# Fitting a nanobody to the strands and loops of ribosomal protein bL21

This site on bL21, a protein of the bacterial large ribosomal subunit, poses a mixed chemical problem. Leucine, isoleucine and valine side chains lie among charged and polar groups, so a binder has to cover greasy surface while compensating the polar atoms that it cuts off from water.

Target sequence: MYAIVETGGKQYRVSTGDQFNVEKLPGEVGTQVILDRVLLIGGEELKVGNPLVEGAKVKAEIIEQDKARKILVFRYKAKKNIRKRLGHRQPYTRLRVLAIEG

Starting nanobody: EVQLVESGGGLVQPGGSLRLSCAASGFTLDEYSMSWVRQAPGKGLEWVAVILGRGGMIDYVDSVKGRFTISRDNAKKSLYLQMNSLRAEDTAVYYCARHPRGKGTTSLSKLVRGQGTLVTVSS

Structure prediction before any mutation:
């Protein structure tokens, strides 16, 4: 049994025990989160949502949080510009799937 | 008015290939999840493949994985099923189906679908 979930505008195909990275979510490592935008549950039977499968959720645990990058303000113009561009990387949260319900 | 018209079915030998097409009209194709479903003689509807609206993630029933490929061309408003390595058990009427948008979960019998195209795999 697997699910397709949507978070941060992206879709992920997940099964129990999978690890995957998503757009940053709040919470400390070890926190359980609920992904309740389930678009599809598949396996032996198929359930496709309209767009969401009602009552479905994916329970996951935060196993890693993207740390904020240190932004050093330098007086040199070129280094300052490089540092500003590096600060636009998308932060992420890494999840482990605990359960698929639905 | 929503219309789905399937084509490309026919008689083919085992191991052969066919490409099914579905012309869609009356809606924006990439806003909806779309499926191919089939009905073998004397059997109920079986889901074969799905391509989700937005994002376009794809899945297949296990019996066709590696042999069938679903795709769509939004500019041509067309859905396709490339069927390779066909087997006798693939013999069925194949339907192009649109999943609804809104609340709820969709059963196969409630999908908007066309009249179907017959695929016969026989020696």
């Amino acid at each position: 049994m697997y699910a397709i979930v949507e978070t941060g505008g992206k879709q992920y195909r997940v099964s129990t025990g999978d690890q995957f990275n998503v757009e940053k979510l709040p919470g400390e490592v070890g926190t359980q989160v609920i992904l309740d935008r389930v678009l599809l549950i598949g396996g032996e039977e198929l359930k496709v949502g309209n767009p969401l499968v009602e009552g479905a959720k994916v329970k996951a645990e935060i196993i890693e949080q993207d740390k904020a990058r240190k932004i050093l303000v330098f007086r040199y113009k070129a280094k300052k510009n490089i540092r500003k561009r590096l600060g636009h990387r998308q932060p992420y949260t890494r999840l482990r799937v605990l359960a698929i319900e639905g | 008015e929503v219309q789905l018209v399937e084509s490309g079915g026919g008689l083919v030998q085992p191991g052969g290939s066919l490409r099914l097409s579905c012309a869609a009209s009356g809606f924006t194709l990439d806003e909806y999840s779309m499926s191919w479903v089939r009905q073998a003689p004397g059997k109920g509807l079986e889901w074969v493949a799905v391509i989700l609206g937005r994002g376009g993630m794809i899945d297949y029933v296990d019996s066709v994985k590696g042999r069938f490929t679903i795709s769509r061309d939004n500019a041509k408003k067309s859905l396709y099923l490339q069927m390779n390595s066909l087997r006798a058990e693939d013999t069925a009427v194949y339907y192009c189906a649109r999943h609804p948008r809104g609340k709820g979960t969709t059963s196969l019998s409630k999908l908007v679908r066309g009249q179907g195209t017959l695929v016969t795999v026989s020696s």

All structures and outcomes here are computed, with each effect taken from a comparison of predicted interfaces rather than a measurement. Numbering runs sequentially along each chain, not by an antibody scheme. Residues belong to the nanobody unless labelled as the target's. Each mutant is built on, and compared with, the running best, initially the starting nanobody.

## Mutant 1

CDR3 takes aspartate in place of His99, glutamate in place of Arg101 and aspartate in place of Thr105. His99 rests on target Val48, Arg101 grazes target Asn50, and Thr105 lies against target Lys47.

The set is expected to reduce affinity. No reliable binding pose emerges, so any explanation is an inference, but a carboxylate beside the target's nonpolar Val48 could be costly.

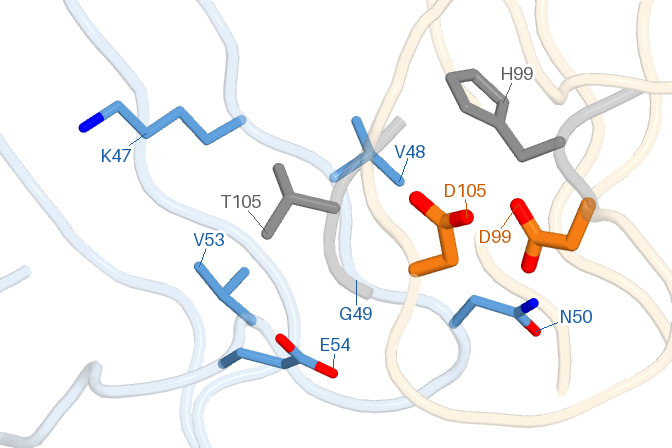
Aspartates in place of His99 and Thr105 near target Lys47 and Val48, with old side chains gray, new ones orange and target residues blue. Here and below, any dashes link polar atoms that lie close in one sampled model; only those that persist from model to model count as bonds in the text.

## Mutant 2

This mutant has glutamine in place of Arg101, which brushes target Asn50, and serine in place of Thr105, which contacts target Lys47.

Predicted affinity is essentially unchanged, and the starting design stays. Both new residues keep the old contacts, suggesting that neither the arginine's charge nor the threonine's methyl contributes much.

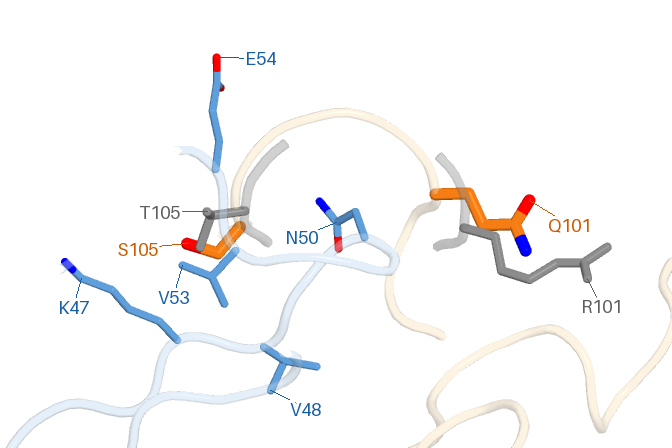
Serine in place of Thr105 and glutamine in place of Arg101, near target Lys47 and Asn50.

## Mutant 3

CDR2 receives alanine in place of Val50 and aspartate in place of Leu52. Val50 just reaches target Leu40, while Leu52 covers target Ile4 and Leu39.

Affinity is expected to fall. The complex cannot be modelled with confidence; a plausible cause is the charge introduced against a hydrophobic patch, though the smaller alanine may contribute.

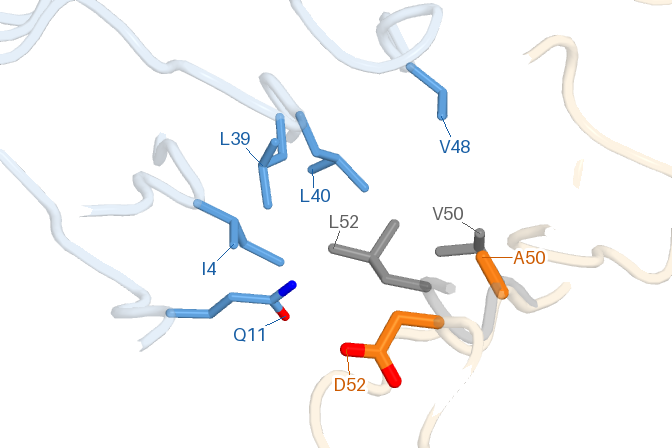
Aspartate in place of Leu52 and alanine in place of Val50, overlaid on the earlier pose by target Ile4, Leu39 and Leu40.

## Mutant 4

Here CDR2 has tryptophan in place of Leu52, leucine in place of Arg54 and asparagine in place of Met57. Leu52 touches target Ile4 and Leu39, Arg54 makes a backbone hydrogen bond to target Gln11, and Met57 lies across target Ile4 and Gln11.

Together these are expected to reduce affinity, and the pose is uncertain. The indole may be too bulky, and asparagine may cover the target's Ile4 less well than methionine.

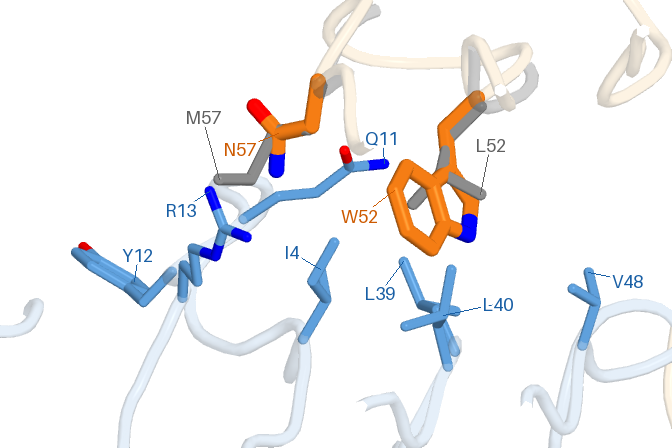
Tryptophan in place of Leu52 and asparagine in place of Met57, overlaid on the earlier pose by target Ile4, Gln11 and Leu39.

## Mutant 5

The mutations are proline in place of Gly56, a CDR2 residue without a stable contact, and alanine in place of Gly102, whose CDR3 backbone hydrogen-bonds to that of target Asn50.

Little change in affinity is expected, and neither is kept. Ala102 gives up that bond and skims target Glu54, while Leu52 loses target Ile4. The contacts do not explain why these losses cost so little.

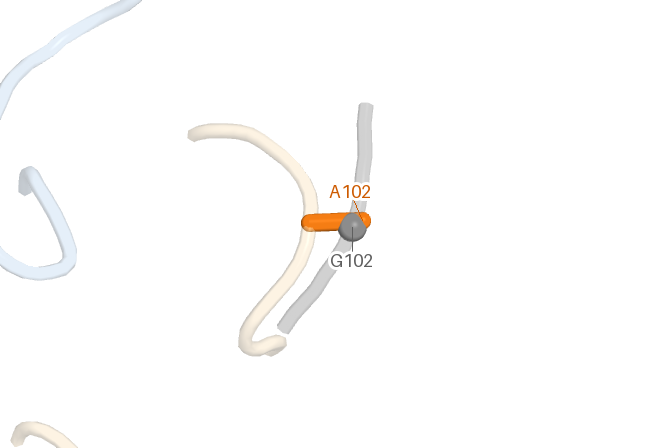
Alanine in place of Gly102, with the old binder overlaid on the new pose and no target residue close enough to draw.

## Mutant 6

This one combines phenylalanine in place of Leu52, leucine in place of Arg101 and asparagine in place of Thr106. Leu52 sits on target Ile4 and Leu39; in CDR3, Arg101 grazes target Asn50 and Thr106 has no consistent partner.

The combination is expected to reduce affinity. No dependable pose results. An aromatic ring may fit poorly at position 52, although that mutation is not isolated.

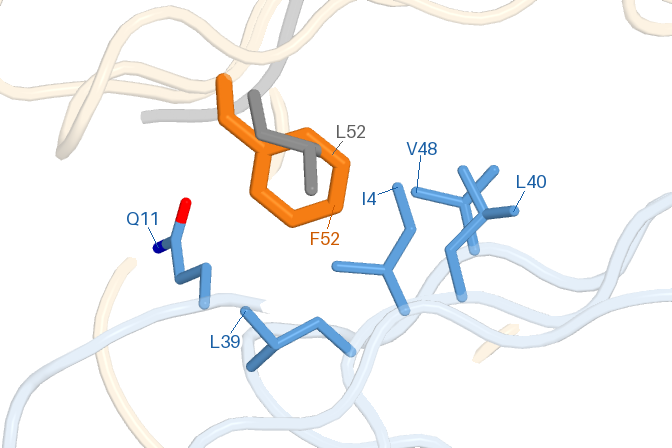
Phenylalanine in place of Leu52, near target Ile4 and Leu39.

## Mutant 7

CDR2 gets proline in place of Gly53, and CDR3 gets tryptophan in place of Thr105 and serine in place of Thr106. Of the old residues, only Thr105 has a steady contact, with target Lys47.

These mutations are expected to enhance affinity, and all three enter the running best. Trp105 spans target Lys47 and Val53, Ser106 hydrogen-bonds to the backbone of target Val48 through both backbone and side chain, and Met57 gains a backbone bond to target Gln11. The broad indole probably covers more nonpolar surface, while Pro53, without a contact itself, may stiffen its loop.

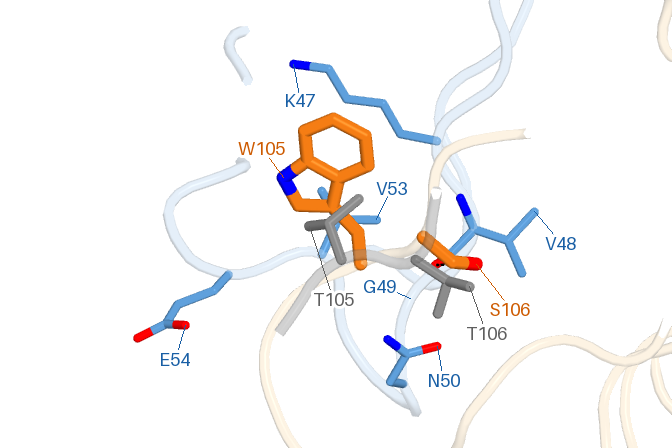
Tryptophan in place of Thr105 and serine in place of Thr106, beside target Lys47, Val48 and Val53.

## Mutant 8

Next come glycine in place of Arg54, arginine in place of Lys103 and glycine in place of Lys110. In CDR3, Lys103 lightly touches target Asn50 and Glu54. Lys110 has no stable contact, and by now neither does Arg54.

Affinity is expected to rise, making this the running best. Arg103 settles against target Glu54, and new hydrogen bonds join Gly104 to target Glu54, Ser106 to target Asn50, and Ser107 to the backbone of target Leu46. A better-seated CDR3 is the likely reason, though the two new glycines could help indirectly.

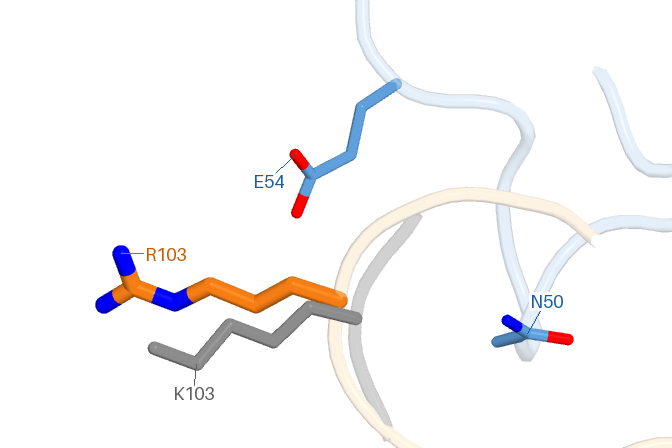
Arginine in place of Lys103, near target Asn50 and Glu54.

## Mutant 9

This mutant carries serine in place of Asp59, proline in place of Ser106 and aspartate in place of Ser107. In CDR2, Asp59 contacts and hydrogen-bonds to target Tyr2 and forms a salt bridge with target Arg13. Ser106 bonds to target Val48 and Asn50, and Ser107 to target Leu46.

A large loss of affinity is expected, with no trustworthy pose. Proline lacks both an amide hydrogen and a hydroxyl, so it may undo the bonds at position 106.

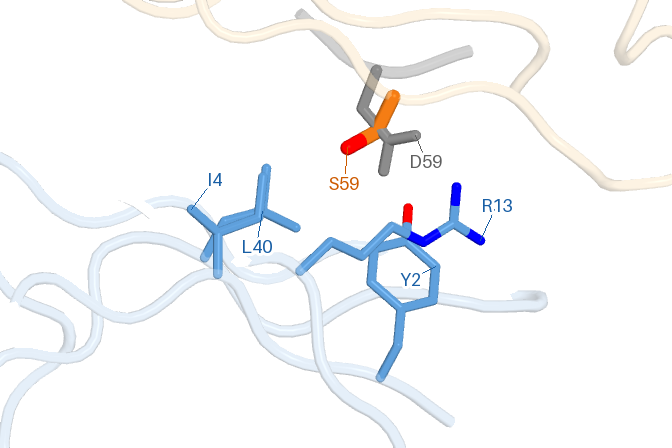
Serine in place of Asp59, near target Tyr2 and Arg13.

## Mutant 10

CDR3 has threonine in place of Gly102, the backbone partner of target Asn50, and tyrosine in place of Trp105, which covers target Lys47 and Val53.

The pair is expected to reduce affinity sharply. The nanobody is no longer placed reliably. Branched threonine may distort the loop, and tyrosine may not match the indole's coverage.

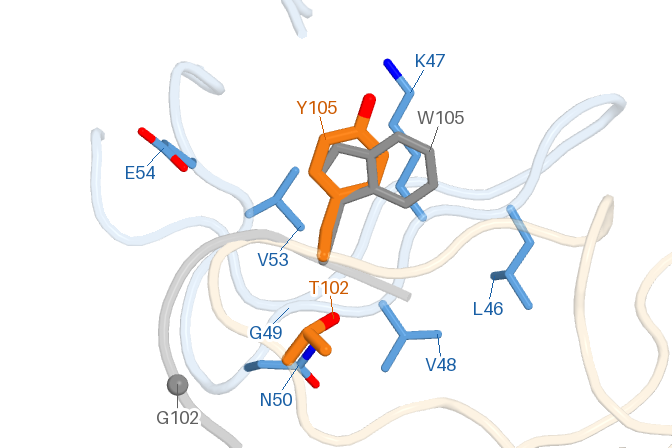
Tyrosine in place of Trp105 and threonine in place of Gly102, near target Lys47, Asn50 and Val53.

## Mutant 11

The mutations are tryptophan in place of Pro53, which has no regular partner, and serine in place of Trp105, which lies on target Lys47 and Val53.

Predicted affinity drops steeply, and the pose is unresolved. Serine can stand in for threonine in mutant 2 but probably cannot replace an indole; bulk at position 53 may also disturb CDR2.

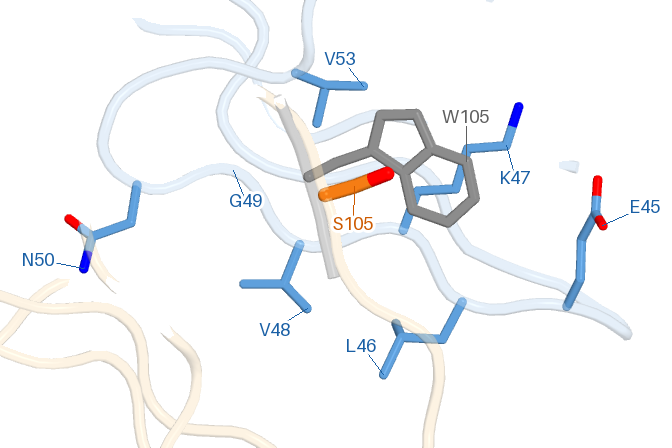
Serine in place of Trp105, near target Lys47 and Val53.

## Mutant 12

CDR3 takes isoleucine in place of His99, glutamine in place of Arg103 and leucine in place of Ser107. The originals meet target Val48, Glu54 and the Leu46 backbone, respectively.

This is expected to reduce affinity greatly. Without a credible pose the cause is unclear, although leucine cannot supply the serine's side-chain hydrogen bond.

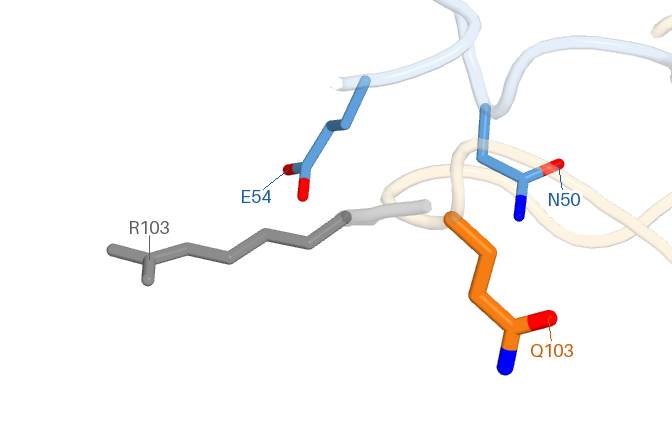
Glutamine in place of Arg103, overlaid on the earlier pose by target Asn50 and Glu54.

## Mutant 13

Here there is glutamate in place of Ile58, tyrosine in place of Gly102 and isoleucine in place of Arg103. Backbone hydrogen bonds link Ile58, in CDR2, to target Arg13 and Gly102 to target Asn50, while Arg103 leans on target Glu54.

Much weaker binding is expected, and no clear pose emerges. One possibility is that the loop cannot accommodate a large ring at position 102.

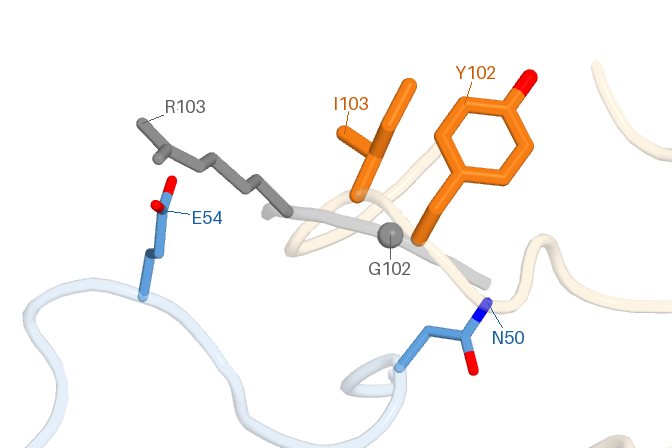
Isoleucine in place of Arg103 and tyrosine in place of Gly102, near target Asn50 and Glu54.

## Mutant 14

This design has aspartate in place of Gly56, lysine in place of Arg103 and lysine in place of Gly104. Gly56 brushes target Gln11, Arg103 contacts target Glu54, and the Gly104 backbone bonds to target Asn50 and Glu54.

The trio is expected to reduce affinity substantially. Its placement is uncertain, perhaps because position 104 needs a backbone shape that glycine adopts most easily.

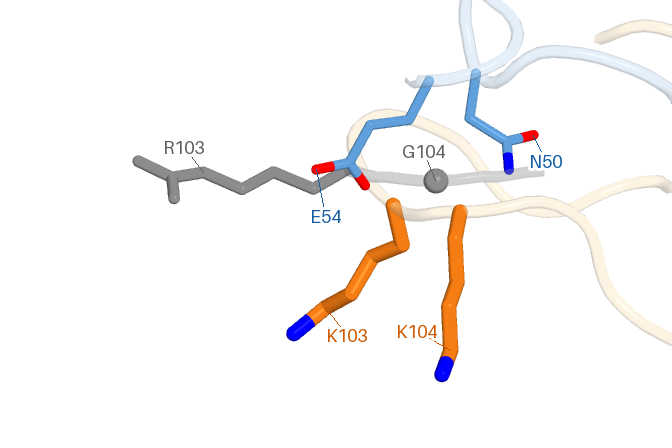
Lysines in place of Gly104 and Arg103, near target Asn50 and Glu54.

## Mutant 15

The nanobody receives tyrosine in place of Leu52, aspartate in place of Ile58 and serine in place of Arg103. Leu52 covers target Ile4 and Leu39, Ile58 bonds to target Arg13, and Arg103 meets target Glu54.

Affinity is expected to fall markedly, with no reliable pose. The result fits a preference for leucine over aromatics at position 52, though the accompanying mutations could be responsible.

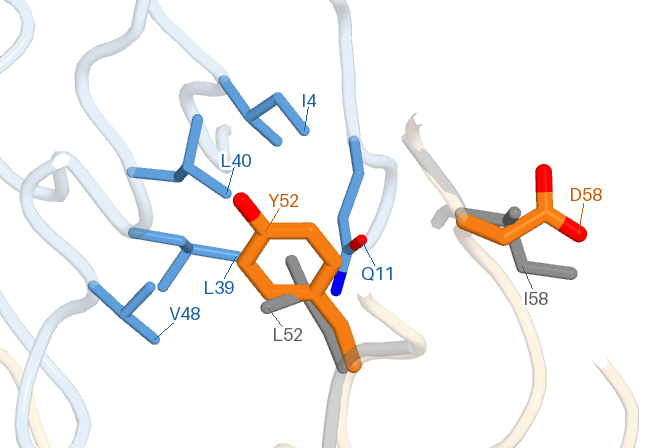
Tyrosine in place of Leu52 and aspartate in place of Ile58, overlaid on the earlier pose by target Ile4, Gln11 and Leu39.

## Mutant 16

CDR3 carries tyrosine in place of Gly102, arginine in place of Ser106 and threonine in place of Ser107. Between them, the old residues hydrogen-bond to target Leu46, Val48 and Asn50.

These mutations are expected to reduce affinity severely. No convincing complex is predicted; larger side chains may hold the loop too far away for backbone pairing.

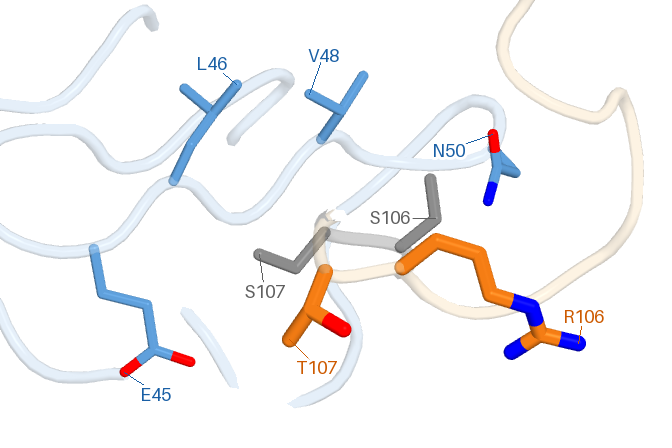
Arginine in place of Ser106 and threonine in place of Ser107, near target Leu46, Val48 and Asn50.

## Mutant 17

This mutant has lysine in place of Arg103, which touches target Glu54, and serine in place of Trp105, which spans target Lys47 and Val53.

A steep decline in affinity is expected, and the pose is indeterminate. As in mutant 11, loss of the indole is the main suspect.

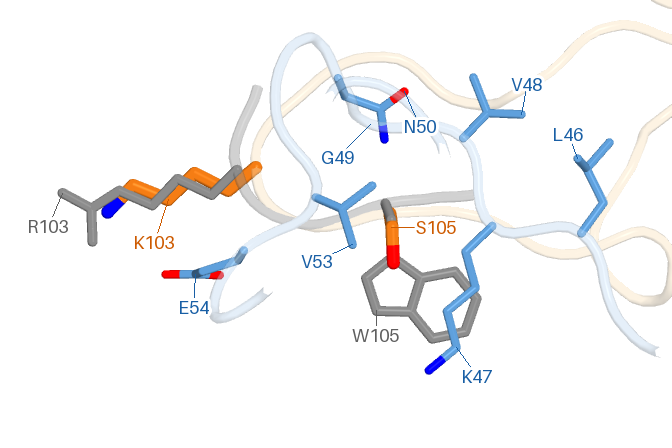
Serine in place of Trp105 and lysine in place of Arg103, near target Lys47, Val53 and Glu54.

## Mutant 18

The mutations are tyrosine in place of Met57, glutamate in place of Asp59 and glutamine in place of Trp105. Met57 lies along target Ile4, Gln11, Tyr12 and Arg13, Asp59 engages target Tyr2 and Arg13, and Trp105 covers target Lys47 and Val53.

The set is expected to reduce affinity greatly. Tyr57 keeps only its packing against target Ile4 and Gln11, Glu59 makes glancing contacts, and Gln105 retains only target Lys47. Gly104 and Ser106 lose their backbone pairing, and Leu52 leaves target Ile4. New contacts from Ser33 to target Gly49 and Arg101 to target Asn50 apparently cannot offset the loosening of both loops.

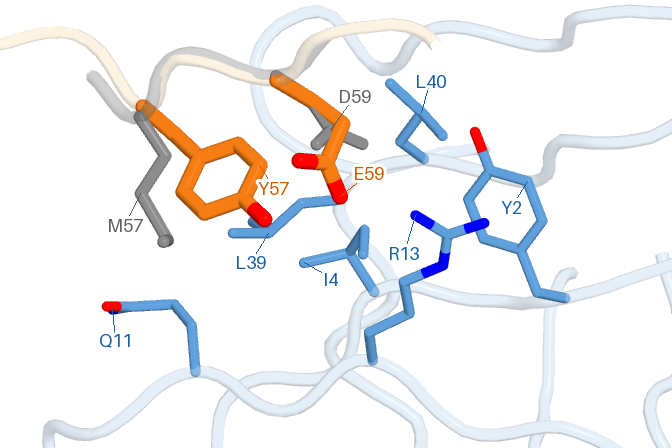
Tyrosine in place of Met57 and glutamate in place of Asp59 near target Tyr2, Ile4, Gln11 and Arg13, with the old binder overlaid on the new pose.

## Mutant 19

This one has threonine in place of Asp59, the partner of target Tyr2 and Arg13, and lysine in place of Arg103, which rests on target Glu54.

The pair is expected to enhance affinity and joins the running best. Thr59 gives up the salt bridge but hydrogen-bonds to target Tyr2 and Arg13 and nestles against target Tyr2 and Leu40. Val50 now presses on target Leu40, Leu46 and Val48, while Lys103 only skims target Asn50 and Glu54. Threonine's hydroxyl and methyl plausibly suit this border between polar and greasy surface, although the two mutations are not separated.

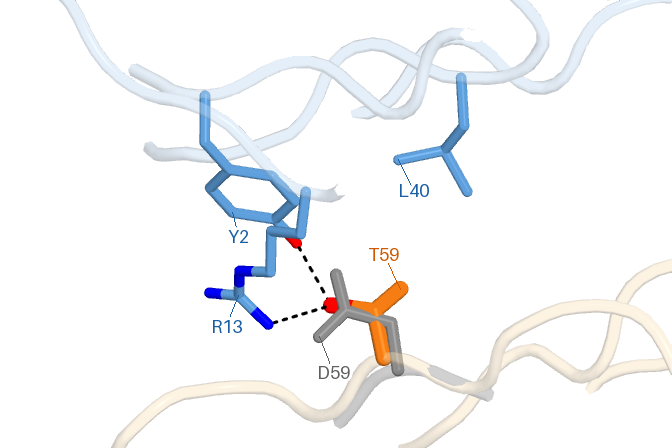
Threonine in place of Asp59, near target Tyr2, Arg13 and Leu40.

## What this target wants from a binder

Mutant 19 is the overall best, with predicted affinity far above the start and a moderately confident modelled interface. It carries Pro53, Gly54, Thr59, Trp105, Ser106 and Gly110, with position 103 back at its original lysine.

Final nanobody: EVQLVESGGGLVQPGGSLRLSCAASGFTLDEYSMSWVRQAPGKGLEWVAVILPGGGMITYVDSVKGRFTISRDNAKKSLYLQMNSLRAEDTAVYYCARHPRGKGWSSLSGLVRGQGTLVTVSS

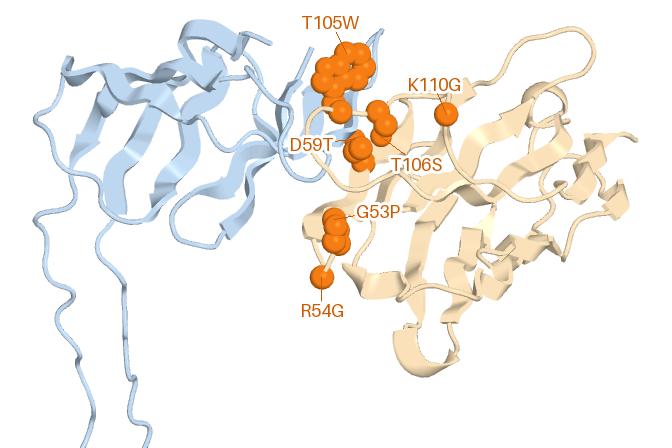
The final complex, with the target pale blue, the binder pale orange and side chains that differ from the start as orange spheres.

Around CDR2, the predictions favor moderately sized nonpolar side chains: Val50 on target Leu40, Leu46 and Val48, Leu52 on target Ile4 and Leu39, and Met57 on target Ile4, Gln11 and Tyr12. Framework Trp47 also covers target Leu46. Position 59 suits a compact residue that can both pack and hydrogen-bond, and it need not be acidic.

In CDR3, they favor a large indole at position 105 over target Lys47 and Val53, with His99 against target Val48. Small residues around the indole (Gly102, Gly104, Ser106 and Ser107) supply hydrogen bonds to target Leu46, Val48 and Asn50. Either lysine or arginine is acceptable at 103.

The predictions disfavor designs with aspartate or aromatics at 52, several added acids in CDR3, smaller replacements for Trp105, or bulk at the small CDR3 positions. Because every mutant combines mutations, these are patterns across designs rather than isolated effects.